Mutating a minibinder against a YceI-like protein

Our target is a lipid/polyisoprenoid-binding YceI-like domain-containing protein from Aureicoccus marinus. The site we are looking at is a short helical stretch and the loops around it, where exposed hydrophobic side chains lie among polar and positively charged ones.

Here is the target sequence: MNLRHLLSLIALFFTINTVFSQDSLNRMRFTNVDVRFTFPSKNVKGTFTQFSFPDTVHLDSLQPQEWKASIQVGSIETGNAIRDWHLMSKKYFNRKEFTTMEFHTESLIKTSNGYQIKGNIRIKGVQKPLELRIEKNPSKDYYTAIGELFSSDFGIWIKKKKEENKVTFRIRFGLKESL

And here is our starting design, a helical minibinder of 94 residues: DDEKREERIEMLEFLAERFEEFKELFEKYMELKGKGDDKSELEKIKDQLLEYFEELEDIYKDFKEEDDDDDDDEDFEPKFQSLYLSFYLAIILL

Modelled complex:
């Protein structure tokens, strides 16, 4: 075997490994999802414990339509069962008519520390624009999506003044290679 | 109407169940208070009891604001006020 044949075999080997490596990194799935929120004006913190995230997303070819979420209103937990029931009533979430909240992404841009998402959220039958910042934890293998909205924009008035109806939220999640 | 009456029945049943949880927590508070230690736990339980009562008051406020002029359900408000009084009597002992 001469040097030209050896170099050709090495080049072929390198090409094959590069192709397979890219394909194996394409598909990711959400793991260990945790949905938290804070209502600062009443010093209330809570979670939603039932939700649906996509089975698969692609990180090397970003497709905004993959990045969606659905949250069950009835899974709200604020540490006070009377408050949870009250929030689900007709005056507030009206869970009997509006069982879920939905988010759909319109644009998804990779950033130095994660992603920037622009999309729409539907709450109590009202759709509004929403921006999310996704940040990767520098020392742990998880991401946090961060955003804020006003519940009053969706007809949910807990306080009389709009600015007092601010909700901040954080969604922690992992992404692992889909097999 | 039938939908409004059903909502009121569901609310009263729910609050009665929550009162059993509240009562258990209140009994725990009184037991710990009698022992005279763990002041951090006492404050946590007291805050939780007060928070339950505050939300009950918010529910009653919403009910009073949404009541219409031709409401004939004479049984609802006395039943609600009975539950409210049960919570209130525990709160004043804190």
């Amino acid at each position: 075997m001469n040097l030209r044949h050896l170099l050709s075999l090495i080049a072929l080997f390198f090409t094959i490994n590069t192709v397979f490596s890219q394909d194996s990194l394409n598909r990711m799935r959400f793991t260990n999802v945790d949905v938290r929120f804070t209502f600062p004006s009443k010093n209330v913190k809570g979670t939603f414990t039932q939700f649906s995230f996509p089975d698969t997303v692609h990180l090397d070819s970003l497709q905004p339509q993959e990045w969606k979420a659905s949250i069950q209103v009835g899974s709200i937990e604020t540490g006070n069962a009377i408050r949870d029931w009250h929030l689900m009533s007709k005056k507030y979430f009206n869970r009997k008519e509006f069982t879920t909240m939905e988010f759909h992404t319109e644009s998804l841009i990779k950033t130095s520390n994660g992603y920037q998402i622009k999309g729409n959220i539907r709450i109590k039958g009202v759709q509004k624009p929403l921006e999310l910042r996704i940040e990767k934890n520098p020392s742990k293998d998880y991401y946090t999506a961060i955003g804020e909205l006003f519940s009053s924009d969706f007809g949910i008035w807990i306080k009389k003044k709009k600015e007092e109806n601010k909700v901040t939220f954080r969604i922690r999640f992992g992404l692992k290679e889909s097999l | 109407d039938d939908e409004k009456r059903e909502e009121r029945i569901e609310m009263l049943e729910f609050l009665a169940e929550r009162f059993e949880e509240f009562k258990e927590l209140f009994e725990k508070y009184m037991e710990l208070k009698g022992k005279g230690d763990d002041k951090s736990e006492l404050e946590k339980i007291k805050d939780q009891l007060l928070e339950y009562f505050e939300e009950l008051e918010d529910i009653y406020k919403d009910f009073k604001e949404e009541d219409d002029d031709d409401d004939d359900d004479e049984d609802f408000e006395p039943k609600f006020q009975s539950l409210y009084l049960s919570f209130y009597l525990a709160i004043i002992l804190l």

The target's helical stretch presents Ala81, Ile82, Arg83, Trp85 and His86, while its loops supply Lys42, Gly79, Asn80, Lys91, Tyr92 and Lys96. Every structure and binding outcome here is a computer prediction, with nothing measured at the bench. We compare each mutant with the reference, meaning the best design up to that point, and every mutation is in the binder.

Mutant 1. We begin in the first helix with leucine 15 to phenylalanine, where the leucine rests against the target's Ile82. This is predicted to destabilize the complex severely. The ring reaches the target's Trp85 as well as Ile82, but the binder's Asp58 and Glu65 lose their salt bridges to the target's Lys42 and Lys91, and its Glu51 stops packing against Arg83. The extra bulk probably shifts how the binder sits, so an added contact here costs others elsewhere.

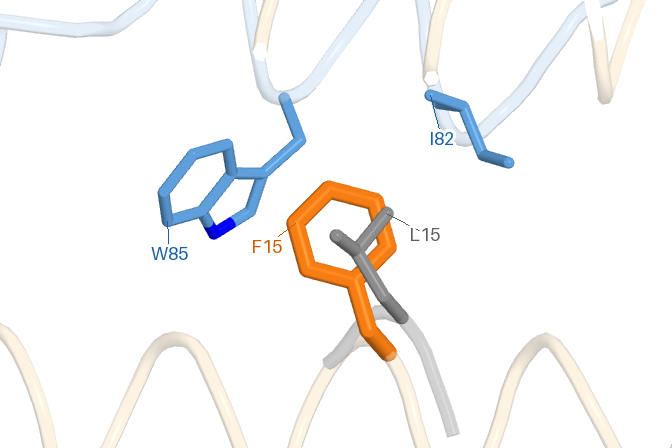
Leucine 15 to phenylalanine beside the target's Ile82 and Trp85, with the old side chain gray, the new one orange and target residues blue. The close-ups each come from a single predicted structure, whose polar contacts are dashed; the description keeps to bonds found in a majority of the models.

Mutant 2. In the second helix, we change glutamate 51 to aspartate. The glutamate lies against the target's Arg83, forms a salt bridge with it, and has a backbone hydrogen bond with Asn80. The result is a predicted gain, and this becomes the reference. Aspartate gives up the packing but keeps the salt bridge and backbone bond, and adds a hydrogen bond to Asn80. Being one carbon shorter, it seems to hold the same charge where it can serve both partners.

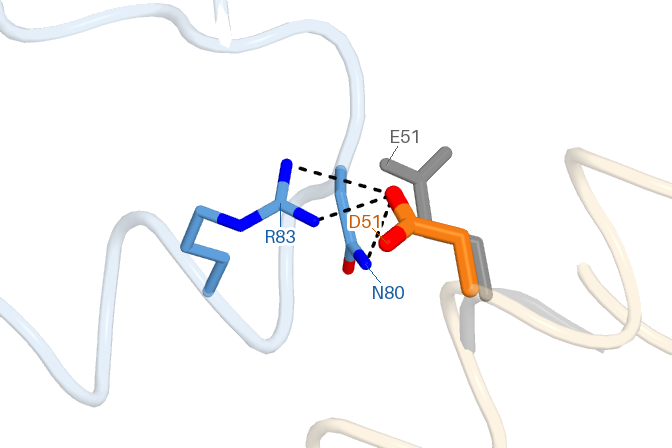
Glutamate 51 to aspartate, with the target's Asn80 and Arg83.

Mutant 3. One turn along, we take glutamate 55 to lysine. This glutamate touches the target's Ile82 and Arg83, pairs with the arginine's charge, and hydrogen-bonds to His86. The mutation is expected to reduce affinity sharply. No reliable bound arrangement emerges, so we cannot read off new contacts, though a long, positive side chain beside Arg83 would plausibly be repelled.

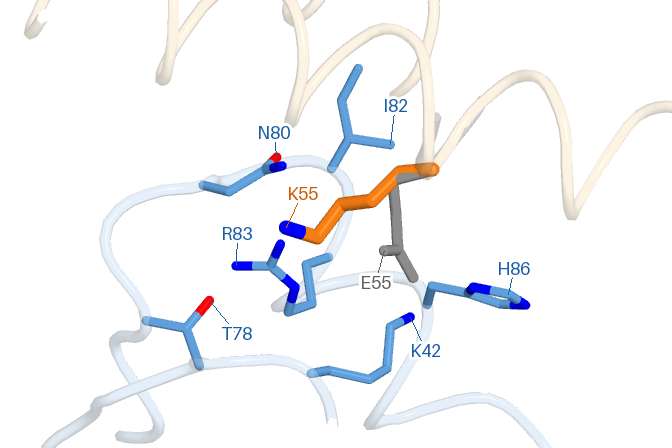
Glutamate 55 to lysine, laid onto the reference's pose, near target residues including Ile82, Arg83 and His86.

Mutant 4. Now we combine glutamate 7 to glutamine with aspartate 51 to threonine. Glu7 only grazes the target's Lys96, while Asp51 engages Asn80 and Arg83. Together they give a large predicted loss. Gln7 brushes the target's Lys90. Thr51 stays against Asn80 and keeps the backbone bond, but the added hydrogen bond and the salt bridge go, as does the bond from the binder's Glu55 to His86. We might suspect position 51, although this pair alone cannot settle it.

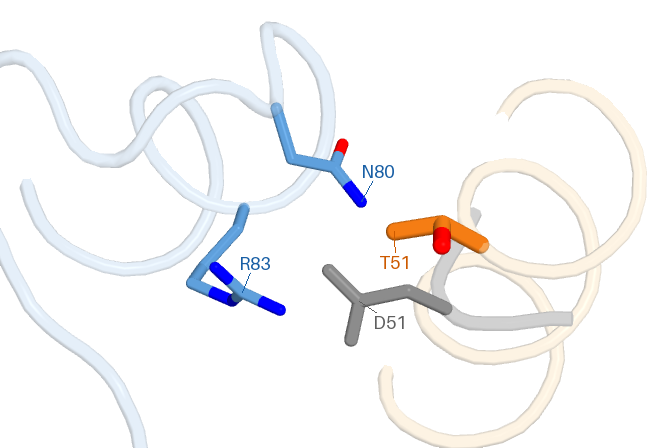
Aspartate 51 to threonine, with the target's Asn80 and Arg83.

Mutant 5. Here we make glutamate 55 to glutamine and isoleucine 59 to serine. Glu55 has its links to the target's Ile82, Arg83 and His86, and Ile59 nestles against Trp85 and His86. The pair is predicted to destabilize the complex greatly. Gln55 still touches Ile82 and Arg83 but has neither the salt bridge nor the hydrogen bond, and Ser59 reaches only His86. Lost polar bonds, an uncovered tryptophan, or both could be responsible.

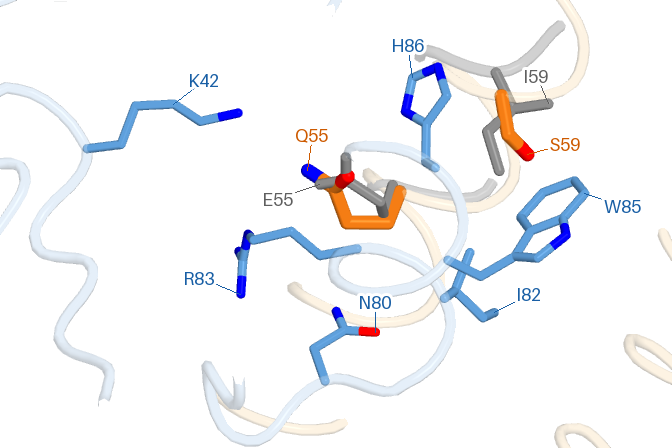
Glutamate 55 to glutamine and isoleucine 59 to serine, with target residues including Ile82, Arg83, Trp85 and His86.

Mutant 6. We change only isoleucine 59 to glutamine, again at the contact with the target's Trp85 and His86. We see a predicted loss. Glutamine reaches both rings, but the binder's Glu55 loses its hydrogen bond to His86. A polar amide is probably a poorer partner for these aromatic surfaces than a hydrocarbon side chain.

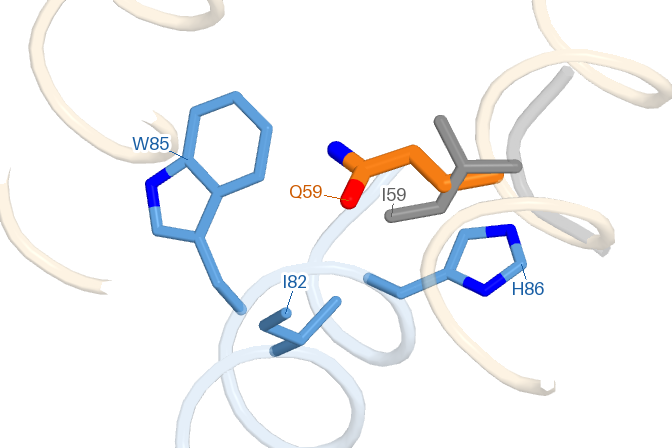
Isoleucine 59 to glutamine, with the target's Ile82, Trp85 and His86.

Mutant 7. What about glutamate 7 to glutamine alone, at that glancing contact with the target's Lys96? Predicted affinity is essentially unchanged, and we keep the reference. Gln7 finds no lasting partner, and the binder's Tyr52 slips off Asn80 at no evident cost. This points to the threonine at 51 as the main problem in mutant 4.

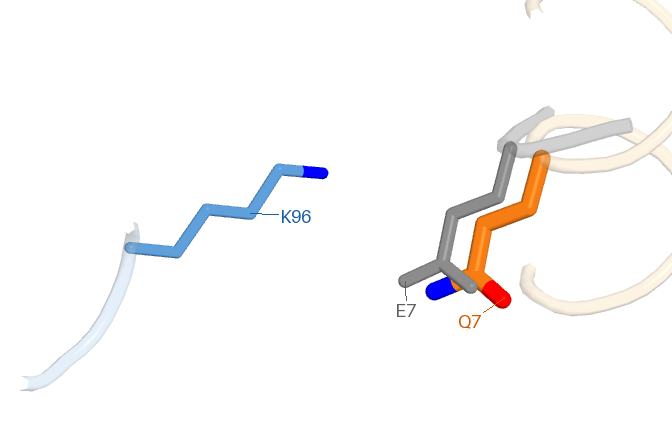
Glutamate 7 to glutamine, with the target's Lys96.

Mutant 8. Next come aspartate 51 to leucine and tyrosine 52 to leucine. Asp51 bonds with the target's Asn80 and Arg83, and Tyr52 lies across Asn80 and Ile82. The combination is expected to reduce affinity substantially. Leu51 merely skims its former partners, Leu52 retains only Ile82, and Phe87 in the binder's third helix loses touch with Ile82. Leucine side chains cannot make polar bonds, which may explain the result, but we cannot divide it between the two mutations.

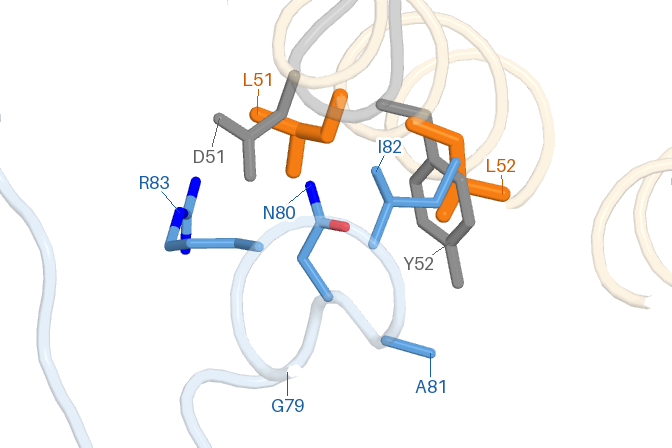
Aspartate 51 to leucine and tyrosine 52 to leucine, with the target's Gly79 through Arg83.

Mutant 9. We try aspartate 51 to asparagine, keeping the shape but removing the charge at the contact with the target's Asn80 and Arg83. The predicted loss is large. Asn51 retains only the backbone bond to Asn80, and the binder's Tyr52 also leaves that residue. Since glutamate and aspartate both pair with Arg83, and no neutral replacement does, negative charge appears to be what this position needs.

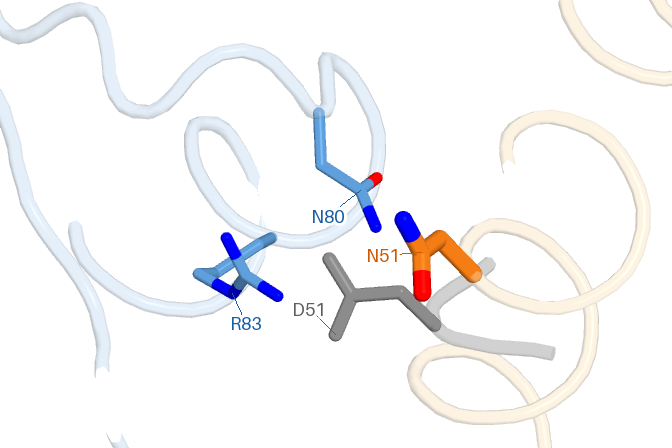
Aspartate 51 to asparagine, with the target's Asn80 and Arg83.

Mutant 10. We pair arginine 18 to glutamine with glutamate 55 to serine. Arg18 leans on the target's Ala81 and Ile82, while Glu55 contacts Ile82, Arg83 and His86. This is predicted to stabilize the complex, and both mutations enter the reference. Gln18 keeps Ile82. Ser55 gives up the salt bridge and the His86 bond, but stays against Ile82 and Arg83 and gains a hydrogen bond to Asn80. So position 55 can do without a charge. Serine may fit where the longer lysine and glutamine do not, or removing Arg18 may ease repulsion from a positive target surface; neither mutation is tested alone.

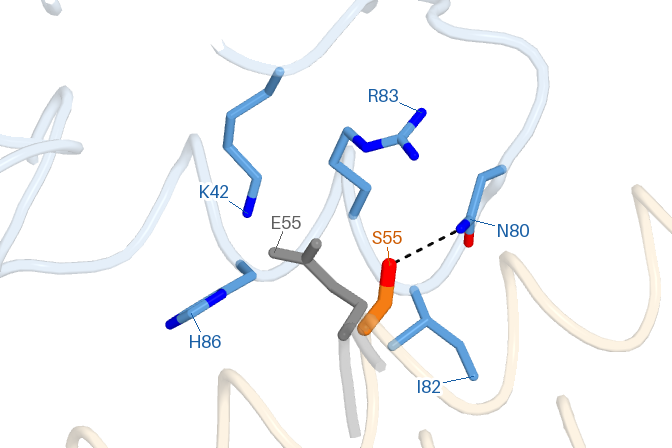
Glutamate 55 to serine, with target residues including Asn80, Ile82, Arg83 and His86.

Mutant 11. From here we change aspartate 58 to tryptophan, where the aspartate forms a salt bridge with the target's Lys42. A steep loss is predicted. The mutant has no dependable docked structure, so we can only infer that losing the charge pair, adding a bulky ring, or both, upset the fit.

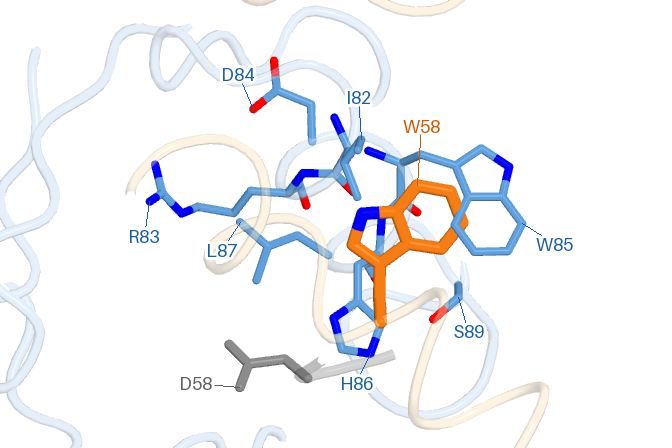
Aspartate 58 to tryptophan, laid onto the reference's pose, near target residues including Arg83, Trp85 and His86.

Mutant 12. We return to the contact with the target's Trp85 and His86 for isoleucine 59 to leucine. This is expected to leave affinity about the same, so isoleucine stays. Leucine meets the same rings. Set beside the glutamine result, this suggests that hydrophobic character matters more than the exact branching.

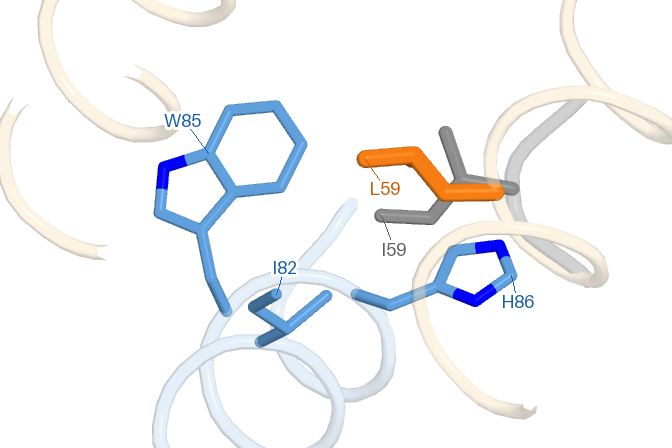
Isoleucine 59 to leucine, with the target's Ile82, Trp85 and His86.

Mutant 13. In the third helix we make lysine 79 to arginine, at a position with no persistent target contact. The complex is predicted to be about as stable as before, and the lysine stays. Arginine finds no partner either, as we might expect for a like-charged swap away from the interface.

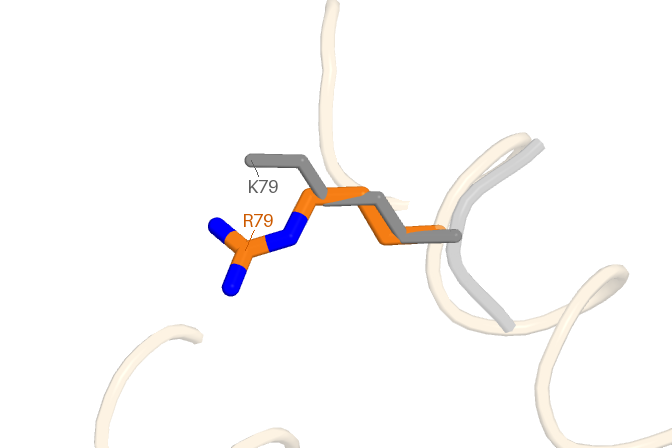
Lysine 79 to arginine, with no target residue close enough to be drawn.

Mutant 14. Now we combine glutamine 18 to tyrosine with aspartate 58 to tyrosine. Gln18 touches the target's Ile82, and Asp58 pairs with Lys42. The two are expected to reduce affinity. Tyr18 spreads over Ala81 and Ile82, and Tyr58 lies against Lys42 without a salt bridge. The binder's Glu3 even gains a salt bridge to the target's Lys90, and its Glu7 a hydrogen bond to that residue's backbone. These additions may fail to repay the lost charge pair, in keeping with mutant 11, though Tyr18 could also contribute.

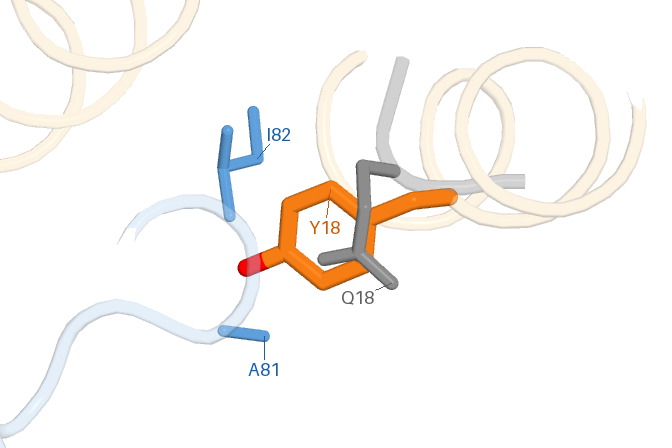
Glutamine 18 to tyrosine, with the target's Ala81 and Ile82.

Mutant 15. We change proline 78 to glutamate, in the third helix, where the proline has no regular contact with the target. There is no appreciable predicted gain or loss, and the proline stays. Glutamate also stays clear of the target, so its charge presumably has nothing to pair with.

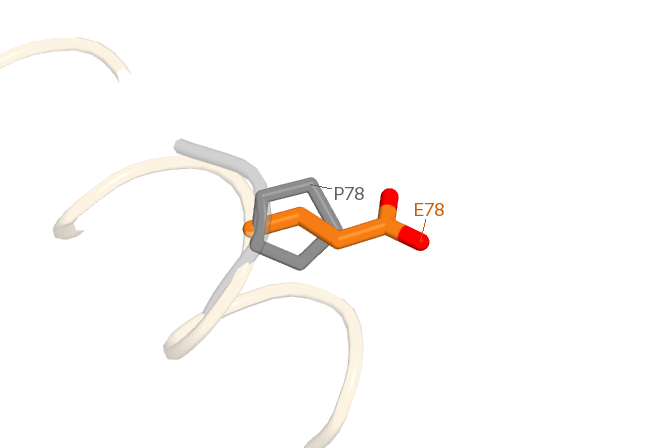
Proline 78 to glutamate, with no target residue near enough to be drawn.

Our best design is therefore mutant 10, carrying glutamate 51 to aspartate, arginine 18 to glutamine and glutamate 55 to serine. It is predicted to bind far better than the starting design, and its interface is modelled with confidence.

Here is its sequence: DDEKREERIEMLEFLAEQFEEFKELFEKYMELKGKGDDKSELEKIKDQLLDYFESLEDIYKDFKEEDDDDDDDEDFEPKFQSLYLSFYLAIILL

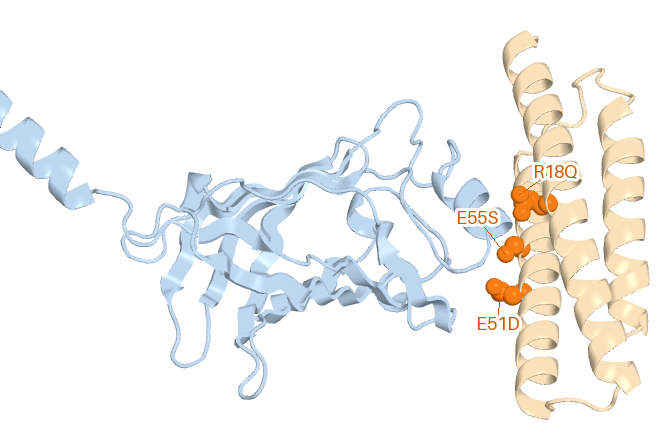
The whole final complex, with the target pale blue, the binder pale orange, and side chains that differ from the start as orange spheres.

So what does this target want? The predictions favor a hydrophobic center around its Ile82 and Trp85, supplied by the binder's Met11, Phe14, Leu15, Tyr52, Ile59 and Phe87. Leucine suits position 15 better than phenylalanine, and either isoleucine or leucine serves at 59. Beside the target's Asn80 and Arg83, they favor a short acid at binder position 51, with a small serine at 55 when glutamine occupies 18.

Around the edge, the modelled binder meets the target's lysines with acids: Asp58 with Lys42, Glu10 with Lys96, and Asp62 and Glu65 with Lys91, while Asp62 also hydrogen-bonds to His86 and Tyr92. Of these acids, only Asp58 is tested by mutation. The substitutions at binder positions 7, 78 and 79 make little difference by themselves. What the predictions tell us to avoid is a neutral residue at 51, lysine at 55, a polar side chain at 59, and aromatic bulk at 15 or 58.